# Shaping a nanobody against a CspA family cold shock protein

The target is a CspA family cold shock protein from Actinomycetes.

Target sequence: MSDRASGVVKWFNQARGYGYIDADDGSEVRVAKEALDDFPFLTEGLRVTYLPVADADGSVHAEHVRVVE

Starting nanobody, numbered sequentially rather than by an antibody scheme: EVQLVESGGGLVQPGGSLRLSCAASGRSFSSYDLAWYRQAPGKGRELVAGIGRTGLAVYADSVKGRFTISRDNAKNTLYLQMNSLRPEDTAVYYCAAVTKVYSSGSYRTSYWEDYWGQGTLVTVSS

Structure prediction before any mutation:
């Protein structure tokens, strides 16, 4: 079983260390620099996989984010 | 501790080319993900191009097809080839080396640590 989701980076602010992913299911998922596993340079248009994690307020953030080639 | 020194900036006409270099000392580049950032007057610092330890390269949309990032780990040097330069490319360009640091040997507590050069000015003007 794989709980990994996929999406495309919407934007990422390097100075603030966070951004958003447009998930393939249509939702918007927050990503922080700390969640990046192996490549620290996100920019608009990169395809990524991640583990979606539900927050207490019902929103979703990404963990273990990896850039797909 | 890695120290970074950029070179190759200058004044160039629109449509021209420049090649930026970033030399490292203190530690080998081979353990770092590397990038070029730029900062125009009055603007925030933005990613221009990044290149991973495996050679995976990414580019800002504004430079795709015109700029090429590359690394030579044997020479401890990062490069940015800039072609078809435009006035909008005018900025101070910074080299960055980025690595993941694990606290107390634990992979549960880690963070990305950045090292920066002092910058090299590129001016694209008639």
């Amino acid at each position: 079983m794989s709980d990994r989701a996929s999406g495309v980076v919407k934007w990422f602010n390097q100075a603030r260390g966070y951004g958003y992913i447009d998930a393939d299911d249509g939702s918007e998922v927050r990503v922080a620099k700390e969640a990046l596993d192996d490549f620290p340079f996100l920019t608009e248009g990169l395809r990524v996989t991640y583990l979606p994690v539900a927050d207490a307020d019902g929103s979703v953030h990404a963990e273990h984010v990896r850039v797909v080639e | 501790e890695v120290q970074l020194v950029e070179s190759g900036g200058g004044l160039v006409q629109p449509g021209g080319s420049l090649r930026l270099s970033c030399a490292a000392s203190g530690r080998s580049f081979s353990s770092y993900d590397l990038a070029w950032y730029r900062q125009a007057p009055g603007k925030g610092r933005e990613l221009v191009a990044g290149i991973g330890r495996t050679g995976l390269a990414v580019y800002a949309d504004s430079v795709k097809g015109r700029f090429t990032i590359s690394r030579d780990n044997a020479k401890n040097t990062l490069y940015l080839q800039m072609n078809s330069l435009r006035p909008e490319d005018t900025a101070v360009y910074y080299c960055a080396a980025v690595t993941k640091v694990y606290s107390s040997g634990s992979y549960r507590t880690s963070y990305w640590e950045d090292y920066w050069g002092q910058g090299t000015l590129v001016t694209v003007s008639s």

Every structure and binding outcome here is a computed prediction, and nothing has been measured.

## CDR2 and the target's Phe39

Predicted affinity after the first step, Gly52→Thr/Arg53→Ser/Leu56→Arg/Lys100→Asn, is sharply reduced. In the starting binder, Leu56 of CDR2 rests against target Phe39, Val67 and Glu69, while Gly52 and Arg53 graze target Phe39 and Asp38, respectively. Lys100 of CDR3 hydrogen-bonds to the backbone of target Leu36.

The variant has no reliable modelled position on the target. A charge beside Phe39 may be costly, but any of the four substitutions could contribute. The starting design remains the parent sequence, the best so far and the basis for the next step.

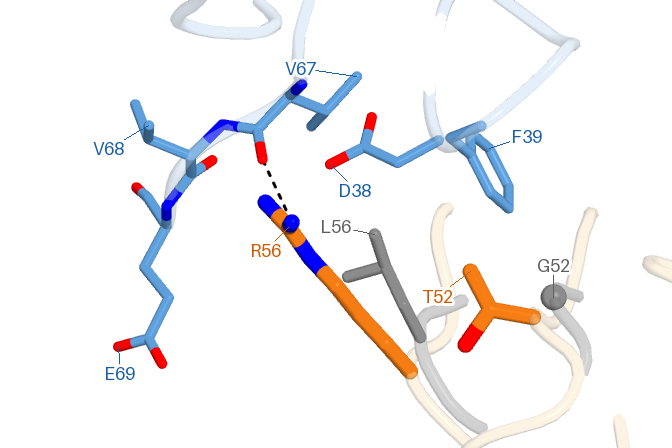
Leu56→Arg and Gly52→Thr, with old side chains gray, new ones orange, and target Asp38, Phe39, Val67, Val68 and Glu69 blue. Here and below, any dashes link polar atoms that lie close in one sampled model; some don't hold up in repeat predictions, and the text doesn't count them.

I'd call Ala35→Val/Leu56→Phe a predicted loser for binding. Ala35 in CDR1 sits against target Phe41, and Leu56 against target Phe39. Both replacements are hydrophobic but larger, so crowding is plausible, although the modelled complex is too uncertain to show it. Neither is kept.

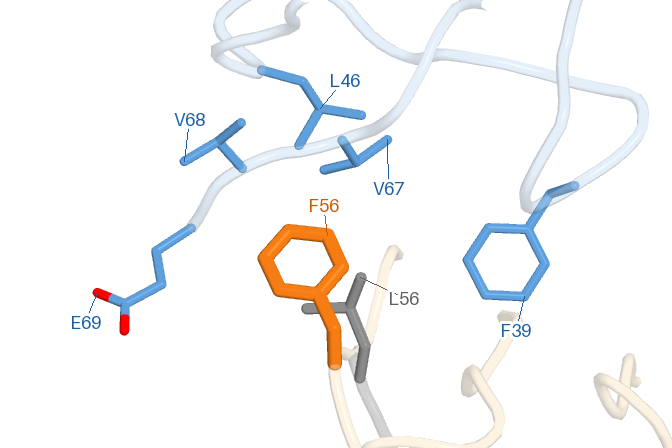
Leu56→Phe near target Phe39, Leu46, Val67 and Glu69.

## Around the target's Pro40 and Phe41

The bottom line on Asp33→Glu/Gly50→Ala/Ile51→Met/Tyr59→Met is much poorer predicted binding. Asp33 of CDR1 lies against target Pro40 and Phe41. In CDR2, Gly50 and Ile51 brush target Phe39 and Phe41, and Tyr59 brushes target Thr43. A longer acid and an added methyl group may fit badly beside those rings, but no dependable complex emerges, and the set is dropped.

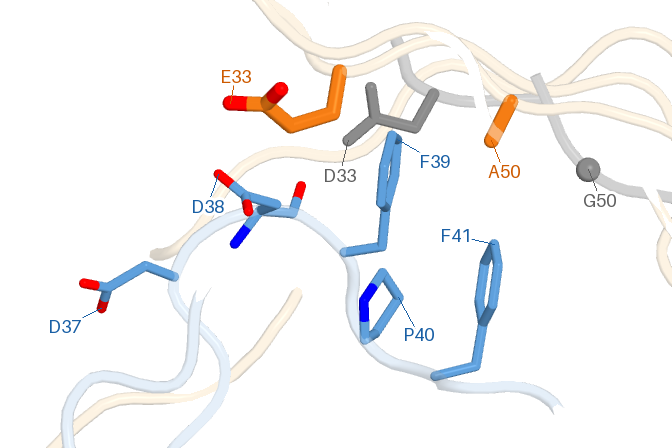
Asp33→Glu and Gly50→Ala beside the target stretch from Asp37 to Phe41.

With Ala35→Trp/Trp112→Asp, affinity is expected to fall steeply. In the parent sequence, Trp112 of CDR3 covers target Lys33, Leu36, Asp38 and Pro40 and hydrogen-bonds to the backbone of the first two. Aspartate would give up that broad surface and bring a negative charge toward target Asp38, while tryptophan at binder position 35 may crowd target Phe41. The variant cannot be placed with confidence and is discarded.

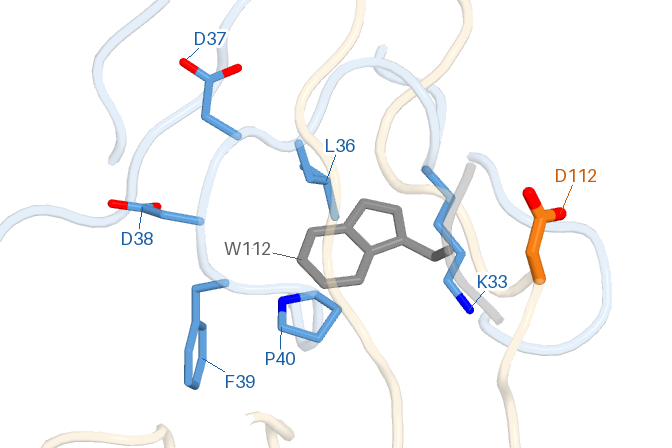
Trp112→Asp, laid onto the earlier design's pose, with target Lys33 and Leu36 through Pro40.

Computed affinity after Asp33→Ala/Ser106→Gly/Glu113→Lys/Asp114→Glu is essentially unchanged. Binder Ala33 meets target Phe39 instead of Pro40 and Phe41. In CDR3, Glu114 preserves the salt bridge to target Lys33, and positions 106 and 113 make no lasting contact. Binder Lys100 gains a hydrogen bond to the backbone of target Glu34, while Trp112 loses its bond to target Leu36 and some packing disappears elsewhere. These shifts may cancel, and the parent sequence stays.

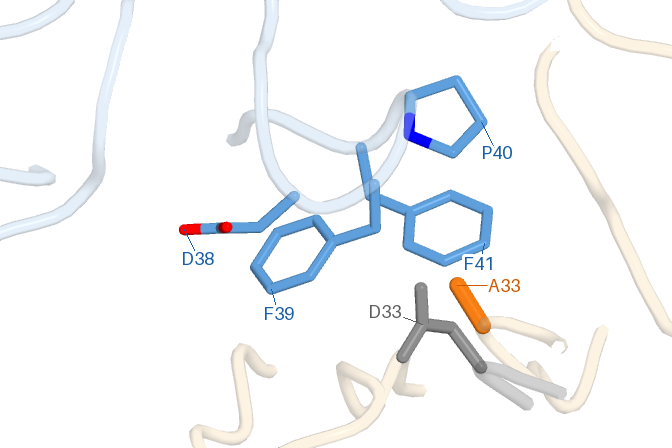
Asp33→Ala with target Asp38, Phe39, Pro40 and Phe41.

I'd call Asp33→Ala/Leu34→Phe/Val58→Ile/Tyr107→Arg a predicted winner for binding. Val58 in CDR2 touches target Phe39 and Leu46, and isoleucine, one carbon larger, also reaches Phe41 and Leu42. Binder Ala33 again meets target Phe39, position 34 still only skims target Phe41, and position 107 in CDR3 has no steady partner. Binder Arg53 gains a salt bridge to target Asp38.

Fuller hydrophobic packing by Ile58 is an attractive explanation, though this step does not isolate it. All four substitutions enter the parent sequence.

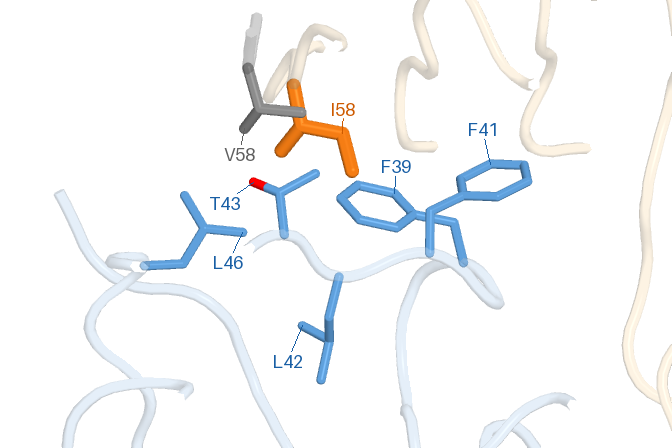
Val58→Ile among target Phe39, Phe41, Leu42, Thr43 and Leu46.

## The outer part of CDR3

The bottom line on Ser106→Gly/Thr109→His is improved predicted binding. Neither CDR3 position holds a steady contact before or after, and the salt bridge from binder Arg53 to target Asp38 is lost. The contacts do not explain this gain. Both substitutions are carried forward.

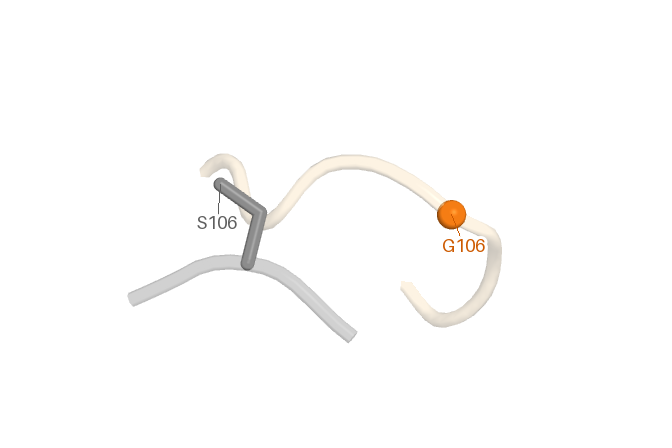
Ser106→Gly, with the old binder laid onto the new pose and no target residue near enough to draw.

## The glycines of CDR2

With Gly50→Asn/Gly52→Ala, affinity is predicted to drop a long way. Binder Gly50 only grazes target Phe41, whereas asparagine presses on both Phe39 and Phe41. Ala52 stays at the margin, near target Asp38. Meanwhile, binder Ala35 loses target Phe41, and Ile58 loses target Phe41 and Leu42. The polar amide seems to displace better hydrophobic contacts, and the pair is rejected.

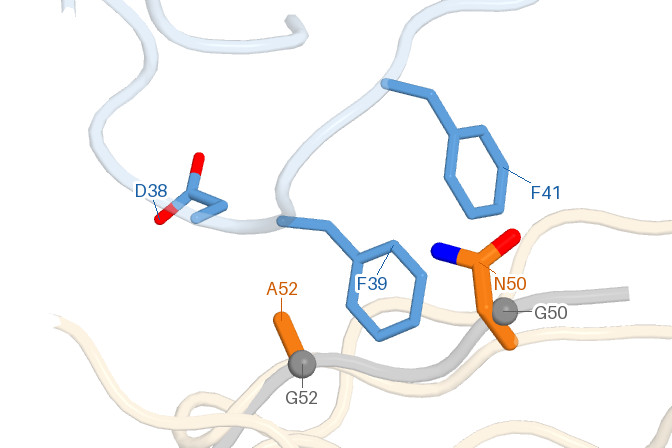
Gly50→Asn and Gly52→Ala facing target Asp38, Phe39 and Phe41.

Modelled affinity after Gly50→Asn alone is also greatly reduced, and this time no convincing complex forms. Asparagine therefore does harm without any help from Ala52. Glycine, which has no side chain, probably leaves room for target Phe41 to settle against its neighbours on the binder, and it stays.

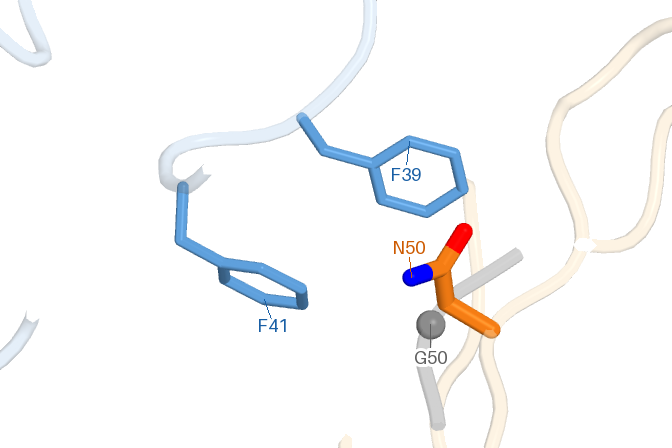
Gly50→Asn next to target Phe39 and Phe41.

## Binder positions 33, 58 and 98

I'd call Ile58→Val/Val98→Asp a heavy loser for predicted binding. It trims the side chain spanning target Phe39, Phe41, Leu42 and Leu46, and puts an acid where Val98 of CDR3 meets target Pro40. Stripping water from a charge is costly, and a proline ring offers little in return. Both changes could matter, but there is no trustworthy pose to inspect. Neither is kept.

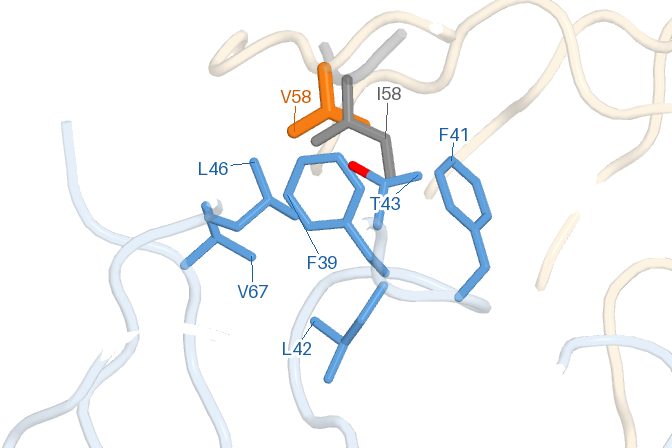
Ile58→Val with target Phe39, Phe41, Leu42 and Leu46.

The bottom line on Phe34→Asn/Ile58→Leu/Val98→Asn/Ser110→Arg is poorer computed binding. Leu58, branched differently from isoleucine, misses target Leu42. Asn98 sets a polar group against target Pro40, and Asn34 remains marginal at target Phe41. In CDR3, Ser110 hardly reaches target Glu34, whereas arginine lies against it, bonds to its backbone and forms a salt bridge with target Glu63. The new polar contacts apparently cannot offset the other changes, so the parent sequence stands.

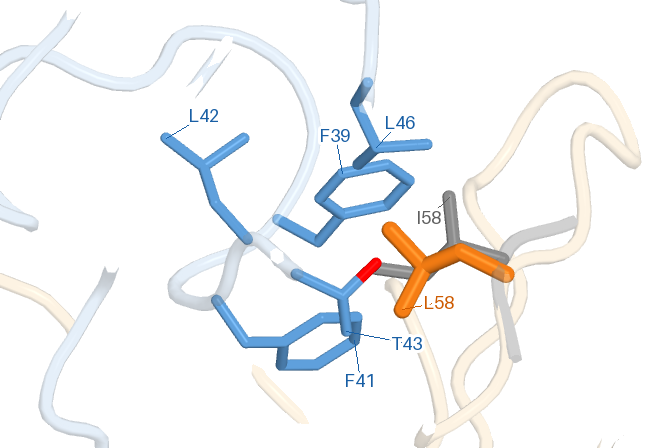
Ile58→Leu beside target Phe39, Phe41, Leu42, Thr43 and Leu46.

With Val98→Phe, affinity is expected to increase. The parent sequence's valine contacts target Pro40, while phenylalanine covers both Pro40 and Phe41. Aromatic rings pack well against proline and against each other, which probably explains the gain. This lone substitution earns the credit and joins the parent sequence.

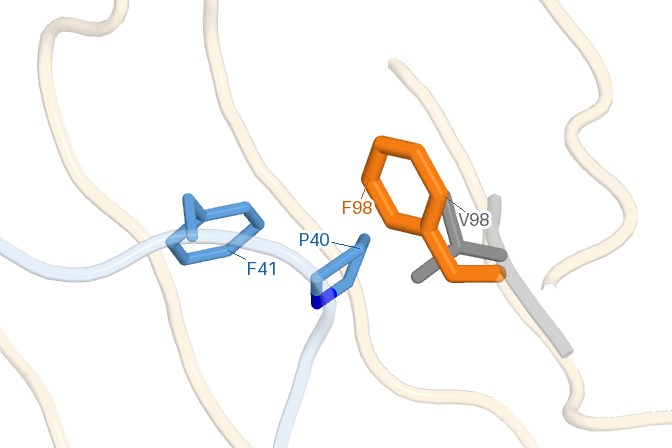
Val98→Phe with target Pro40 and Phe41.

Predicted affinity after Ala33→Asp/Ile58→Val/Phe98→Val/Arg107→Tyr, which restores four starting residues, is much reduced. Binder Asp33 shifts from target Phe39 to Pro40, and Val58 trades target Leu42 for Thr43. Val98 still touches target Pro40 and Phe41, and Tyr107 sits more firmly on target His64 than arginine does. Contacts remain plentiful, so their shape and chemistry presumably matter more than their number. The reversions are discarded.

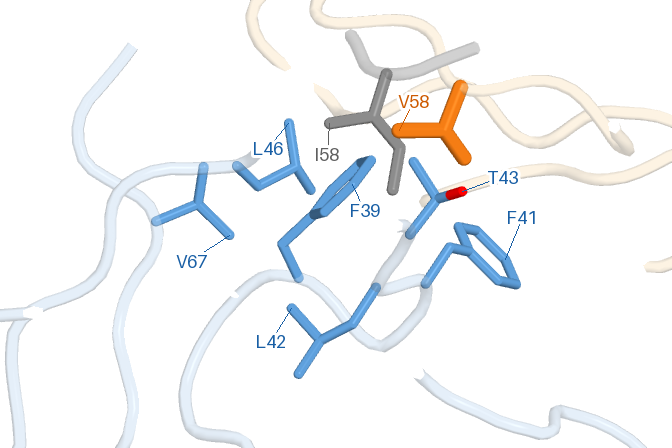
Ile58→Val near target Phe39, Phe41, Leu42, Thr43 and Leu46.

I'd call Phe98→Leu a loser for modelled binding. Leucine reaches the same target residues, Pro40 and Phe41, so the contact partners alone do not explain the loss. A flat ring likely fits this spot better than a branched aliphatic chain, consistent with its advantage over valine. Phe98 stays.

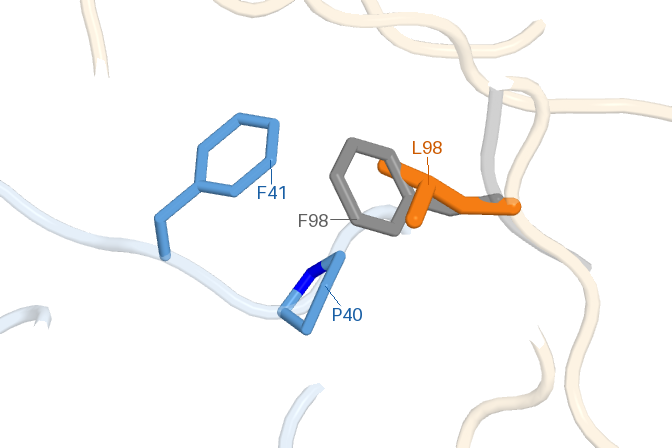
Phe98→Leu against target Pro40 and Phe41.

The bottom line on Ala33→Asn/Ile58→Val is far poorer predicted binding. Binder Asn33 keeps target Phe39 and adds a hydrogen bond to the backbone of target Asp38. However, Val58 loses target Phe41 and Leu42, and binder Phe98 also lets go of Phe41. The new bond looks like a poor exchange for that packing, and the pair is dropped.

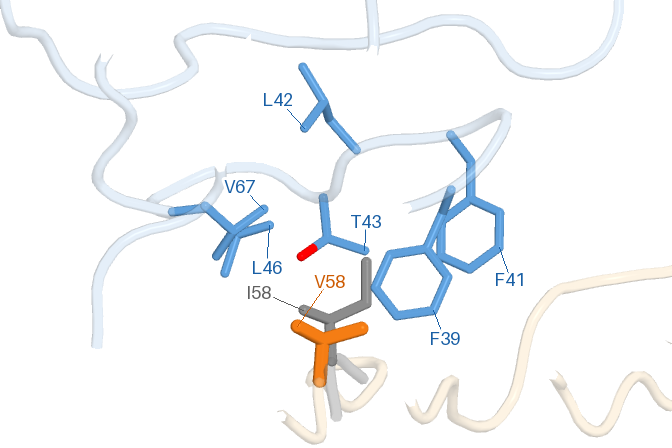
Ile58→Val alongside target Phe39, Phe41, Leu42, Leu46 and Val67.

## CDR1 and CDR2 beside the target's Asp38 and Phe39

With Gly52→Tyr/Tyr59→Gln, affinity is expected to decrease sharply. Binder Gly52 lies just within reach of target Asp38 and Phe39, and Tyr59 lightly touches target Thr43. A tyrosine ring may not fit where glycine sits, but the variant's placement is unreliable and the two effects cannot be separated. The parent sequence is retained.

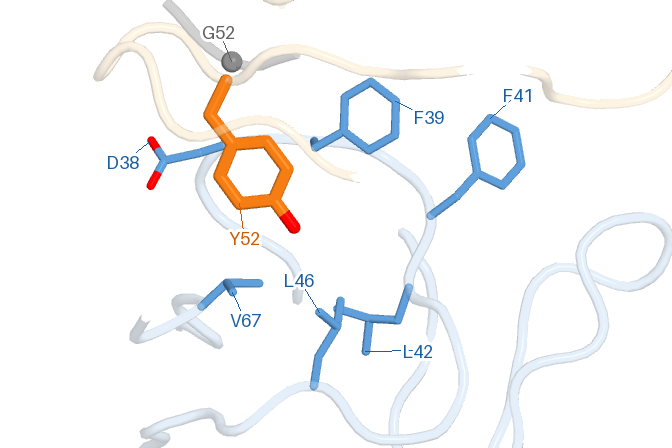
Gly52→Tyr with target Asp38, Phe39, Phe41, Leu42, Leu46 and Val67.

Computed affinity after Ser31→Ala/Ala33→Asn is strongly reduced. Position 31 in CDR1 has no stable contact either way. Asn33 again touches target Phe39 and bonds to the backbone of Asp38, while the binder's framework Leu47 loses target Gln14. Both variants carrying Asn33 fare badly, which suggests that its hydrogen bond does not repay the cost of an amide beside Phe39, though it is never tested alone. Neither substitution is kept.

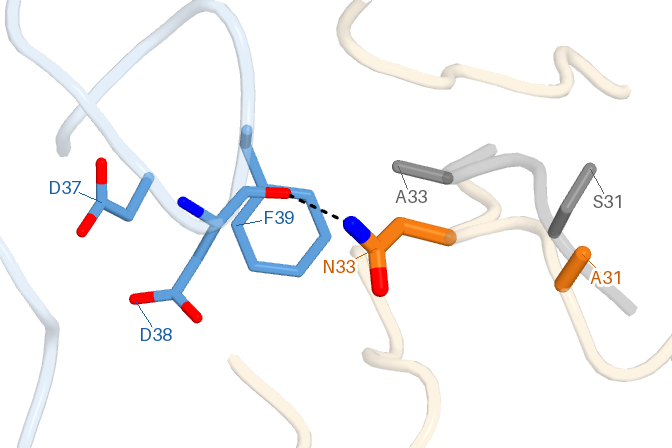
Ala33→Asn and Ser31→Ala near target Asp37, Asp38 and Phe39.

I'd call Leu56→Ile neutral for predicted binding. This CDR2 side chain keeps target Val67 but loses Glu69, and binder Leu47 slips off target Gln14. Those lost contacts appear to matter little. With no clear gain, the parent sequence keeps leucine.

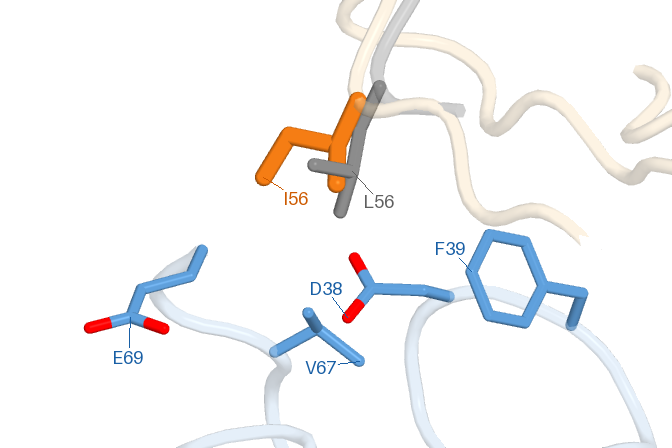
Leu56→Ile with target Asp38, Phe39, Val67 and Glu69.

## The whole interface

The best design carries Asp33→Ala/Leu34→Phe/Val58→Ile/Val98→Phe/Ser106→Gly/Tyr107→Arg/Thr109→His and is predicted to bind far better than the starting nanobody, with a confidently modelled interface.

Its sequence: EVQLVESGGGLVQPGGSLRLSCAASGRSFSSYAFAWYRQAPGKGRELVAGIGRTGLAIYADSVKGRFTISRDNAKNTLYLQMNSLRPEDTAVYYCAAFTKVYSSGGRRHSYWEDYWGQGTLVTVSS

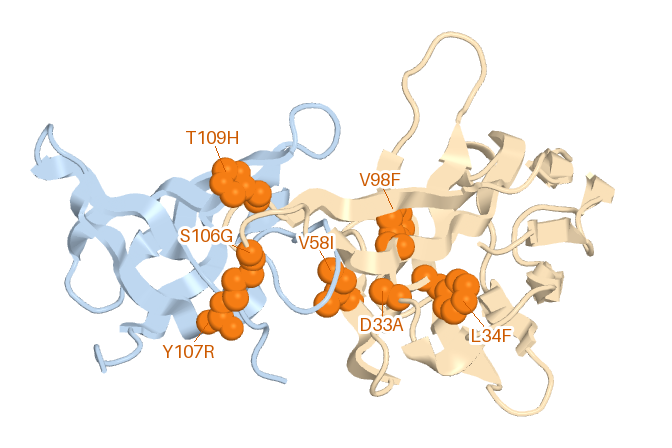
The whole final complex, with the target pale blue, the binder pale orange and side chains that differ from the start as orange spheres.

The predictions favor a close hydrophobic fit around the target loop of Phe39, Pro40, Phe41 and Leu42, together with nearby Leu46. On the binder, single substitutions support an aromatic ring at position 98 and glycine over asparagine at 50. Combined substitutions point, less directly, to isoleucine at 58 and to small residues at 33, 35 and 52. Framework Leu47 adds packing against target Phe41.

Around that core, binder position 56 accepts leucine or isoleucine against target Val67. The favored design also retains Trp112, which lies across target Asp37 through Pro40 and bonds to the backbone of Lys33, and Lys100, which bonds to the backbone of target Glu34 and Leu36.

The predictions argue against adding bulk at the binder's small positions, shortening Ile58, or placing acids and amides against the target's Phe39, Pro40 and Phe41. In these models, an extra hydrogen bond or salt bridge does not rescue a variant that loosens its packing around that loop.